Side-chain replacements in a nanobody designed against Ycf3

The target was the photosystem I assembly protein Ycf3 from Paramecium.

Target sequence: MKNSVIANALNTINQFEFELEYYDSANQINPEIADYYYVKADNLENMNRFEEALEYYDSAIQKNPEKADYFIGKGICKTKILSQYFIPIKKF

Starting nanobody, numbered sequentially along the chain: QVQLVESGGGVVQPGRSLRLSCAASGSTLPARDMGWYRQAPGKQRELVASIIVINSATNYADSVKGRFTISRDNSKNTMYLQMNSLKPEDTAVYYCYAEFPLSLRFGGSGSYDYWGQGTQVTVSS

A model of the two together, with the target as the first chain:
């Protein structure tokens, strides 16, 4: 039996929220692992919580400033914030 | 692309031990959950052991408790299954399994569950 498209979409949203709780716990247990801050930032970004995501990208960079993925993620997140204020004008 | 590669399978006599390894490649992020499944001929794939990465909490099938131990190397996305006191009913193909963070950047279009190709374990006299 196939899963419904609506059930799959809700499950995906719930999974991002569940992962935030998981990585809150990961940060408490292992506060020095930069990747856990980065995954949390990515989850927040996928939930359109961009300003919160930027804070966690910065935390990941502080813990390990050598991973390019952290800077790329932060840059993409910033462009998504700018896109909220820029609406393309379409011709009729 | 993430790949899981099992090793350490083989043919052994009852009562002996084997150690399986599962190495993950192609991911720069830690796995979230890892585990071992097995499938005997004519049976469904069943969970053998699992481990939660952040706190090392383990879970075992009743049939292997006290004989098998799952562990991992925190630094390498590598896990192990120590199989002691092996029995003929442990004969199966053993698959490693790993779940990685849900992310469009790291696993493609939302794919985050990965399976190895399997390694044969045969316990016979």
């Amino acid at each position: 039996m196939k899963n419904s498209v609506i059930a799959n979409a809700l499950n995906t949203i719930n999974q991002f929220e569940f992962e935030l709780e998981y990585y809150d716990s990961a940060n408490q247990i292992n506060p020095e692992i930069a990747d856990y801050y980065y995954v949390k930032a990515d989850n927040l970004e996928n939930m359109n919580r961009f300003e919160e995501a930027l804070e966690y990208y910065d935390s990941a960079i502080q813990k390990n400033p050598e991973k390019a993925d952290y800077f790329i993620g932060k840059g993409i997140c910033k462009t998504k914030i700018l896109s909220q204020y820029f609406i393309p004008i379409k011709k009729f | 692309q993430v790949q899981l590669v099992e090793s350490g399978g083989g043919v052994v006599q009852p009562g002996r031990s084997l150690r399986l390894s599962c190495a993950a490649s192609g991911s720069t992020l830690p796995a979230r959950d890892m585990g071992w499944y097995r499938q005997a001929p004519g049976k469904q794939r069943e969970l053998v052991a699992s481990i939660i990465v952040i706190n090392s909490a383990t879970n075992y099938a009743d049939s292997v408790k006290g004989r098998f131990t799952i562990s991992r190397d925190n630094s390498k996305n590598t896990m192990y299954l120590q199989m002691n006191s092996l029995k003929p009913e442990d004969t199966a193909v053993y698959y490693c399994y790993a779940e990685f963070p849900l992310s469009l950047r790291f696993g493609g279009s939302g794919s985050y569950d990965y399976w190895g190709q399997g390694t044969q374990v045969t316990v016979s006299s």

Every structure, and every gain, loss or lack of change described here, was computed rather than measured.

Mutant 1 combined Ile54Lys in CDR2 with Ser103Thr in CDR3. In the starting design, Ile54 lay against target Tyr22, Ser25, Ala26, Ile29 and Tyr36, and Ser103 hydrogen-bonded to target Asp42. The mutant underperformed the starting design in silico by a wide margin and could not be placed reliably on the target. A charged lysine probably suited the largely nonpolar patch poorly, although the threonine may have contributed. The starting design remained the current lead.

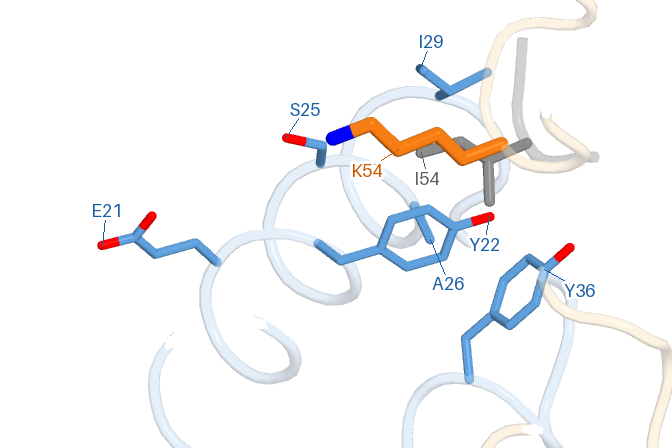
Ile54Lys laid onto the earlier design's pose near target Tyr22, Ala26, Ile29 and Tyr36, with the old side chain gray, the new one orange and target residues blue. Here and below, any dashes link polar atoms that lie close in one sampled model; a bond that most other predictions lack is treated as absent in the text.

Mutant 2 carried Leu29Asp in CDR1 and Pro101Arg in CDR3. Leu29 had rested on target Asp35, Tyr38 and Val39, and Pro101 also touched Val39. This pair underperformed the current lead severely in silico, leaving no dependable binding geometry. Both replacements brought charge to the nonpolar target Val39, and the new aspartate may also have been repelled by target Asp35. Neither was kept.

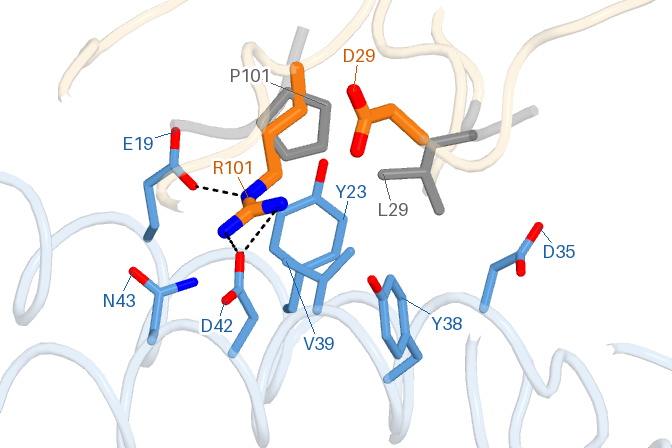
Pro101Arg and Leu29Asp with target residues including Asp35, Tyr38, Val39 and Asp42.

Mutant 3 introduced Arg105Val and Tyr112Val, both in CDR3. Arg105 had formed salt bridges with target Asp42 and Glu45, whereas Tyr112 only grazed target Gln15. In silico, the mutant was about level with the current lead. Val105 packed against target Ile72, Val112 made no lasting contact, and binder Ser103 left target Asp42 to hydrogen-bond and pack with target Tyr38. The new contacts may have offset the lost salt bridges. The replacements were not carried forward.

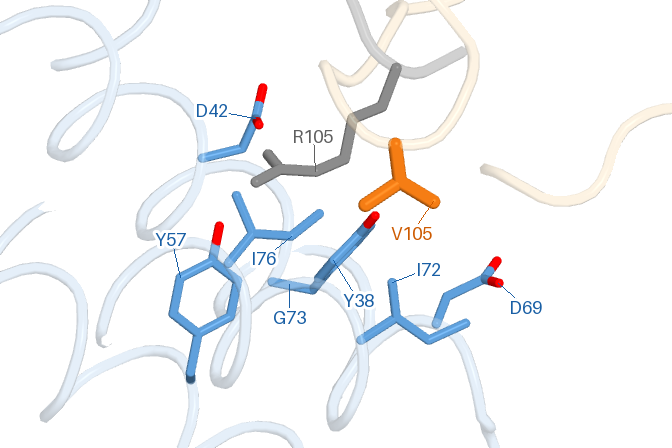
Arg105Val with target residues including Tyr38, Asp42, Ile72 and Ile76.

Mutant 4 paired Pro30Phe in CDR1 with Phe106Leu in CDR3. Pro30 had sat against target Asp35 and Tyr36, while Phe106 had no persistent partner on the target. The mutant underperformed in silico, and its placement was uncertain. Exchanging a compact, rigid proline for a large aromatic residue could have disturbed the fit of CDR1, but an indirect effect on CDR3 could not be excluded. The current lead was retained.

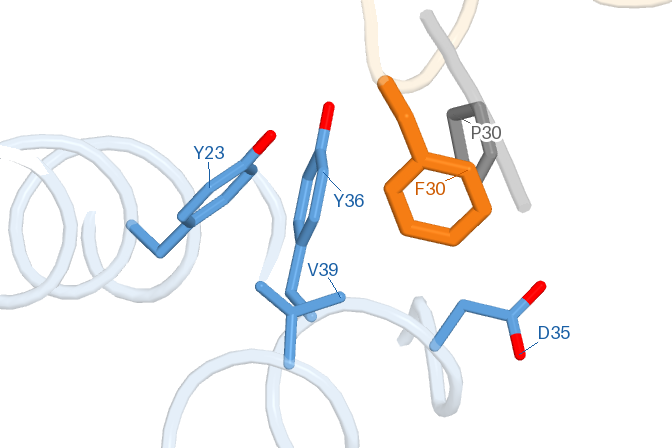
Pro30Phe with target Tyr23, Asp35, Tyr36 and Val39.

Mutant 5 combined Asn55Phe in CDR2 with Tyr112Val in CDR3. The original residues made only glancing contacts, Asn55 with target Ile29 and Tyr112 with target Gln15. The combination underperformed the current lead in silico, gave no trustworthy pose and was dropped. Because Tyr112Val had been tolerated in mutant 3, Asn55Phe was the likelier cause, though the sparse contacts did not explain why.

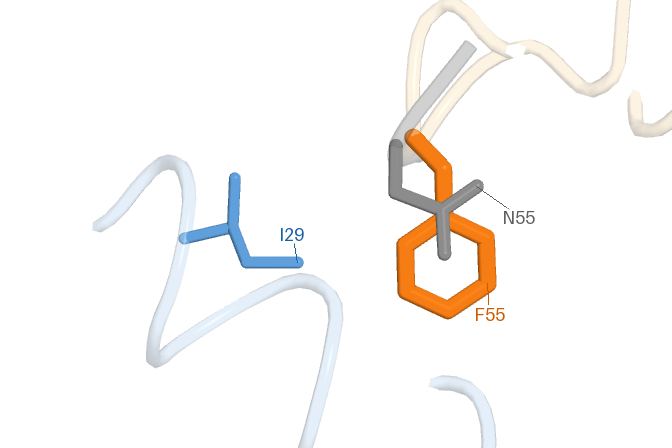
Asn55Phe beside target Ile29.

Mutant 6 had the single CDR1 replacement Arg32His. Arg32 had packed along target Phe18, Glu19 and Tyr22, with a salt bridge to Glu19 and a backbone hydrogen bond to Tyr22. Histidine underperformed arginine in silico, and the complex could not be modelled with confidence. Being shorter and mostly uncharged at neutral pH, histidine probably could not sustain the salt bridge. The current lead kept its arginine.

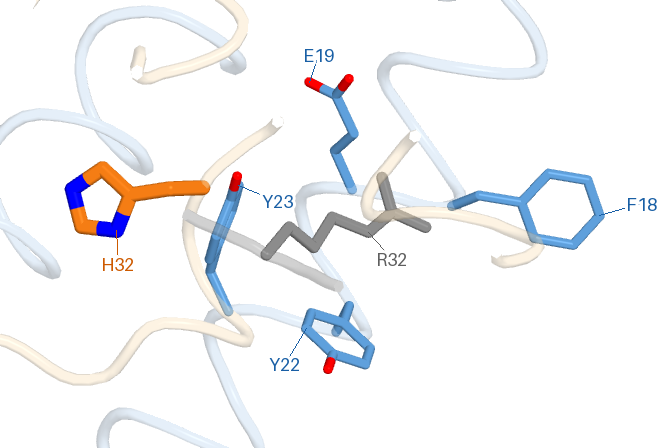
Arg32His with target Phe18, Glu19, Tyr22 and Tyr23.

Mutant 7 carried Arg32Phe, again replacing the arginine that paired with target Glu19 and lay against target Phe18 and Tyr22. It underperformed the current lead heavily in silico, had no reliable pose and was discarded. A phenyl ring can pack with aromatic neighbours but cannot balance a carboxylate. Together with mutant 6, this suggested that the position needed a flexible, positively charged side chain.

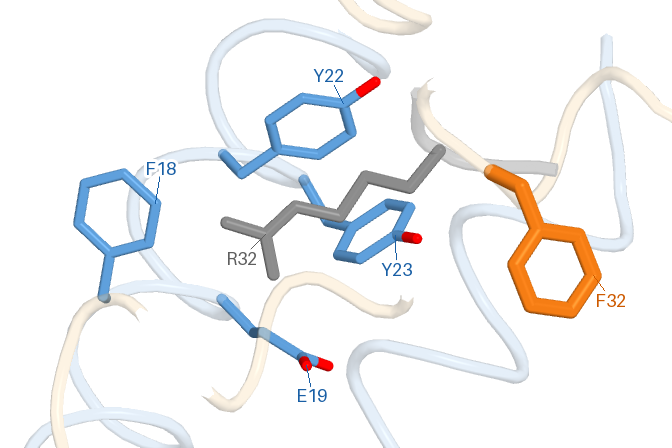
Arg32Phe laid onto the earlier design's pose near target Phe18, Glu19, Tyr22 and Tyr23.

Mutant 8 contained the CDR3 replacements Pro101Ile and Tyr112Phe. Pro101 had contacted target Val39, and Tyr112 had brushed target Gln15. In silico the mutant underperformed, with no well-defined position on the target. Isoleucine preserved nonpolar character, but its branching next to the backbone may have suited the loop poorly, and it offered no hydrogen-bonding group to nearby polar target residues. Any effect of losing the Tyr112 hydroxyl could not be separated, and neither replacement was kept.

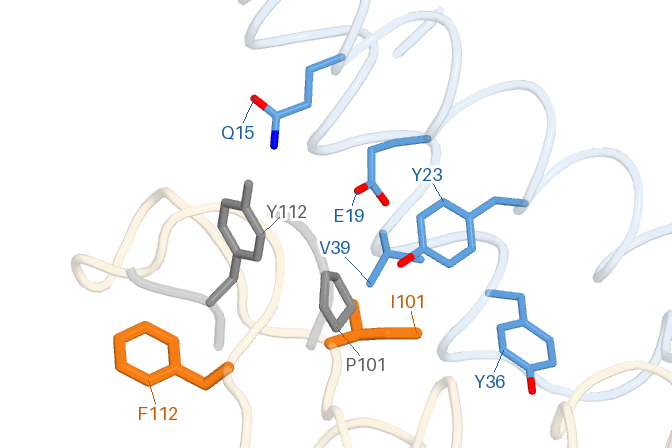
Pro101Ile and Tyr112Phe with target Gln15, Glu19, Tyr23, Tyr36 and Val39.

Mutant 9 carried Leu29Gly alone, removing the CDR1 side chain that covered target Asp35, Tyr38 and Val39. It underperformed the current lead in silico and was not docked with any certainty. Glycine provides no side-chain packing and makes a loop more flexible. The result, consistent with mutant 2, suggested that nonpolar bulk here helped to seat CDR1. Leu29 was retained.

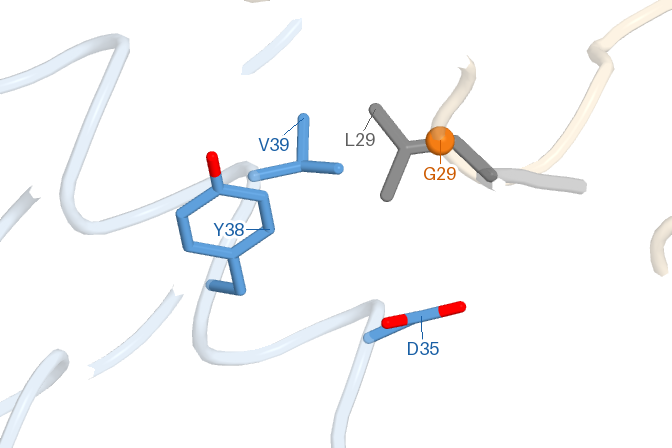
Leu29Gly with target Asp35, Tyr38 and Val39.

Mutant 10 joined Thr28Arg in CDR1 to Arg105Leu in CDR3. Thr28 had made a backbone hydrogen bond with target Lys67, and Arg105 had paired with target Asp42 and Glu45. The mutant underperformed in silico, yielded no credible pose and was set aside. Arg28 may have been repelled by target Lys67, and leucine could not form salt bridges. Since valine at binder position 105 had been tolerated in mutant 3, loss of that charge was unlikely to be the whole explanation.

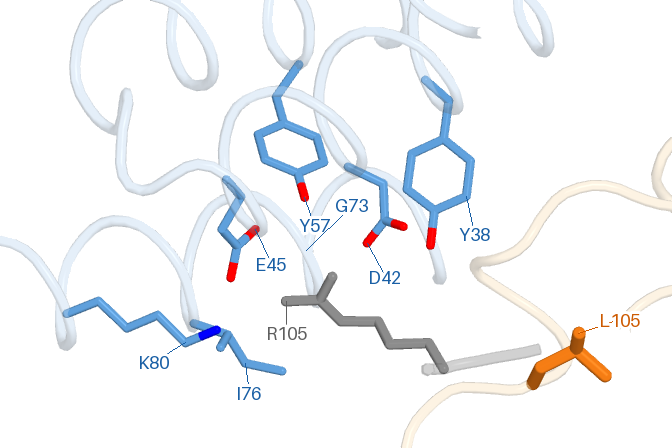
Arg105Leu laid onto the earlier design's pose near target Tyr38, Asp42, Glu45, Tyr57 and Ile76.

Mutant 11 had the single CDR3 replacement Pro101Tyr, at a residue whose contact had been confined to target Val39. It outperformed the current lead in silico. Tyr101 packed against target Glu19, Tyr23, Val39, Asp42 and Asn43, and hydrogen-bonded to Asp42 and Asn43. Elsewhere, binder Thr28 gained a hydrogen bond to target Asp69, and binder Leu104 met target Asn46. Binder Arg32 lost its backbone bond to target Tyr22, and binder Ile54 lost contact with target Ser25.

Tyrosine probably suited this site because its ring could fill space between the target helices while its hydroxyl satisfied polar neighbours. Neither the arginine nor the isoleucine tried earlier offered that combination. This mutant became the current lead.

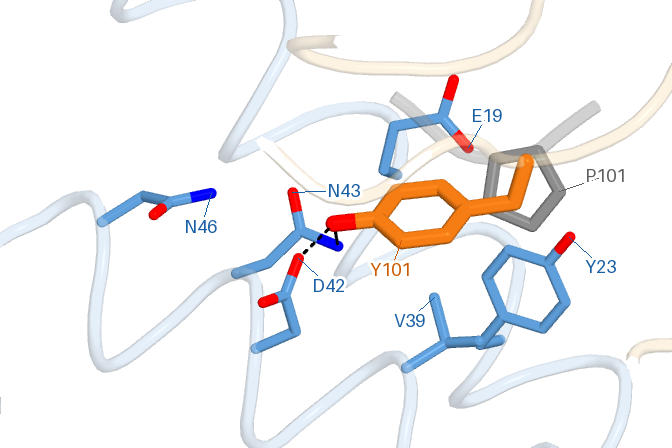
Pro101Tyr with target Glu19, Tyr23, Val39, Asp42, Asn43 and Asn46.

Mutant 12 added Ala57Ile in CDR2, where the alanine had no sustained contact with the target. Its performance in silico was essentially unchanged from that of the current lead. Isoleucine also failed to engage the target, so the extra nonpolar bulk apparently had nothing to pack against. The replacement was not adopted.

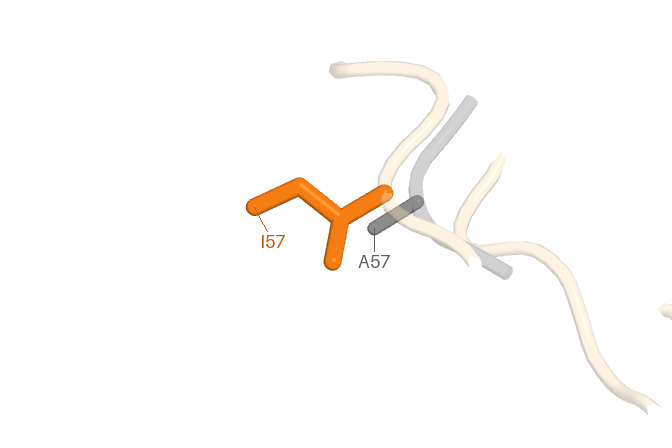
Ala57Ile, with no target residue close enough to be drawn.

Mutant 13 combined Arg105Lys and Ser109Gly in CDR3. In the current lead, Arg105 formed salt bridges with target Asp42 and Glu45, hydrogen-bonded to target Tyr38 and Tyr57, and packed on target Ile76. Ser109 lightly touched target Gln15 and Phe16. The pair outperformed the current lead in silico. Lys105 kept the salt bridges and the Ile76 contact but not the hydrogen bonds to the tyrosines, and Gly109 remained marginal. The contacts did not explain the gain, which may have reflected a slimmer cation or a more relaxed loop. Both replacements entered the current lead.

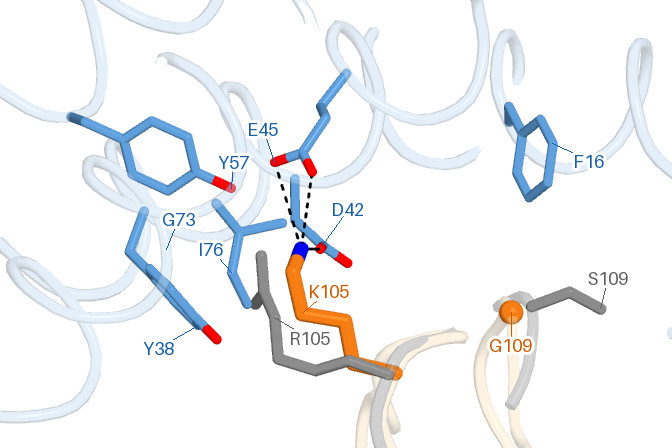
Arg105Lys and Ser109Gly with target residues including Phe16, Asp42, Glu45, Tyr57 and Ile76.

Mutant 14 introduced Ile54Val in CDR2 and Glu99Lys in CDR3. Ile54 had packed against target Tyr22, Ala26 and Ile29, with a backbone hydrogen bond to target Asn30, while Glu99 had no stable target contact. In silico, this mutant outperformed the current lead and succeeded it. Val54 kept the Ala26, Ile29 and Asn30 contacts and touched target Tyr36 in place of Tyr22. Lys99 stayed out of steady contact. Valine preserved the nonpolar character of the patch, and the charge reversal may have complemented the acidic target surface from a distance, but neither was tested alone.

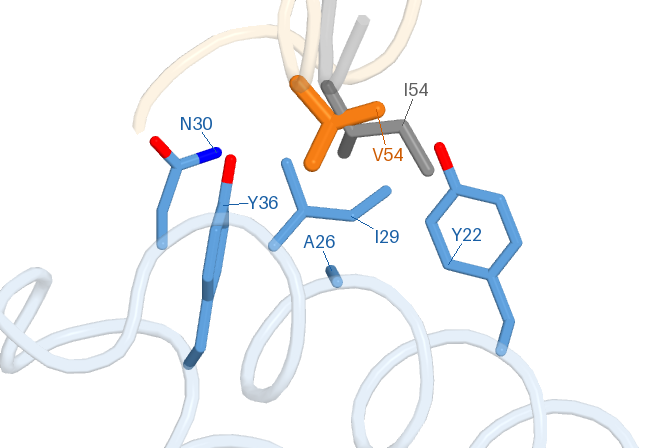
Ile54Val with target Tyr22, Ala26, Ile29, Asn30 and Tyr36.

Mutant 15 carried Arg32Lys in CDR1. By this stage, Arg32 formed a salt bridge with target Glu19 and rested on target Tyr22. Lysine outperformed arginine in silico. It preserved these interactions and added packing against target Tyr23, while binder Lys105 gained a hydrogen bond to target Tyr57. Unlike histidine or phenylalanine, lysine retained a full positive charge, and its narrower tip may have fitted better beside the target tyrosines. The replacement joined the current lead.

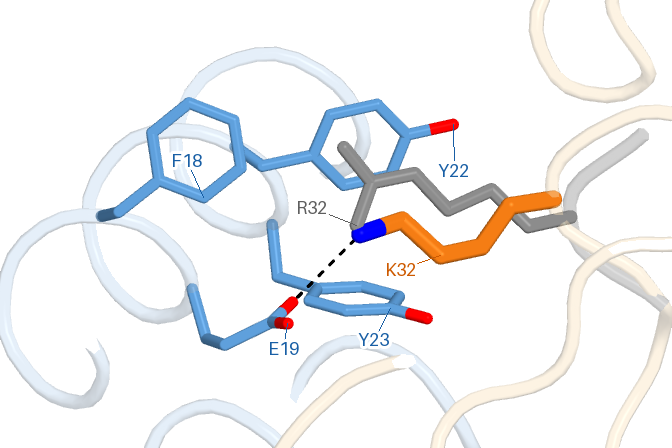
Arg32Lys with target Phe18, Glu19, Tyr22 and Tyr23.

Mutant 16 had Leu102Val in CDR3. Leu102 had touched target Phe16 in the starting design but had no consistent contact in the current lead. The mutant roughly matched the current lead in silico. Valine likewise found no partner, suggesting that a modest change in size mattered little here. Leucine was kept.

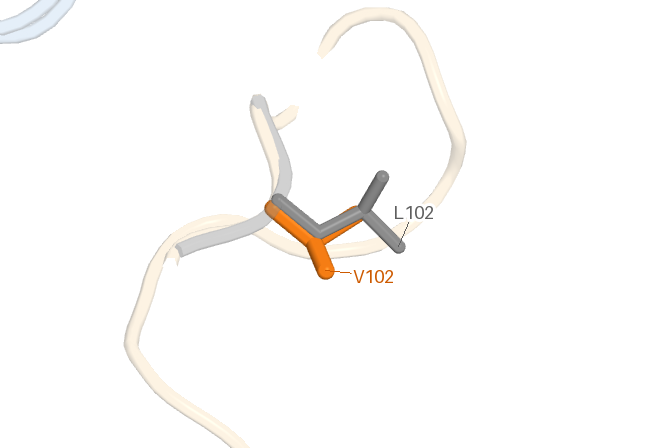
Leu102Val, with no target residue near enough to be shown.

Mutant 17 carried Ser111Gly in CDR3. Ser111 had hydrogen-bonded to target Glu19 through both its backbone and its side chain. In silico the mutant underperformed the current lead by a large margin, and no reliable pose emerged. Glycine removed the hydroxyl and probably loosened the backbone, which may have undone this anchor on the target glutamate. The replacement was not retained.

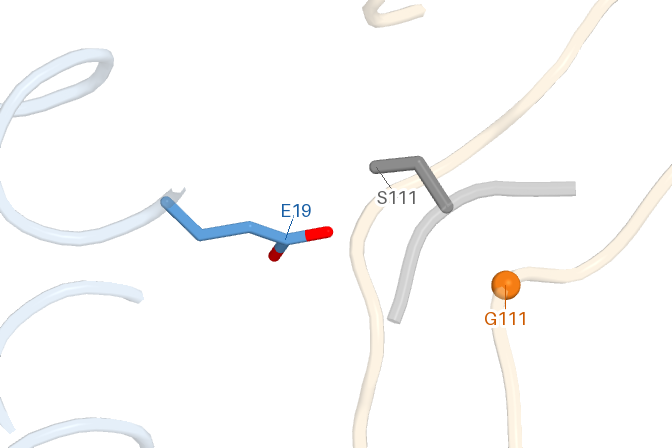
Ser111Gly beside target Glu19.

The best design overall was mutant 15, which contained Arg32Lys, Ile54Val, Glu99Lys, Pro101Tyr, Arg105Lys and Ser109Gly. It far outperformed the starting design in silico, and its interface was predicted with confidence.

Final sequence: QVQLVESGGGVVQPGRSLRLSCAASGSTLPAKDMGWYRQAPGKQRELVASIIVVNSATNYADSVKGRFTISRDNSKNTMYLQMNSLKPEDTAVYYCYAKFYLSLKFGGGGSYDYWGQGTQVTVSS

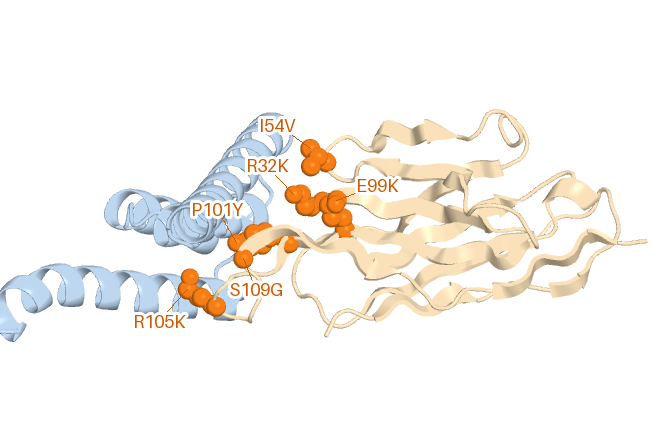
The final complex, with the target pale blue, the binder pale orange and side chains that differ from the start as orange spheres.

Overall, the predictions favored a binder that met the acidic groups on this helical surface with cations and hydroxyls, and covered the patches between them with nonpolar side chains. Target Glu19 was best served by lysine at binder position 32 and serine at 111. Tyrosine at binder position 101 spanned target Tyr23 and Val39 while hydrogen-bonding to Asp42 and Asn43. Binder Ser103 and Lys105 also engaged target Asp42, and Lys105 reached Glu45, Tyr57 and Ile76, although a mutant with valine there had held level.

The favored nonpolar contacts were binder Leu29 on target Tyr38 and Val39, with binder Pro30 alongside on target Asp35, and a small branched residue at binder position 54 on target Tyr22, Ala26 and Ile29. Binder Thr28 added hydrogen bonds to target Lys67 and Asp69.

The predictions most clearly disfavored replacing the cation at binder position 32 with histidine or phenylalanine, and placing glycine at 29 or 111. Paired replacements also argued, less directly, against charge at binder positions 29 and 54, arginine at 28, phenylalanine at 30 or 55, and arginine or isoleucine at 101. The nonpolar exchanges tried at binder positions 57 and 102, which lacked steady target contact, brought no predicted benefit.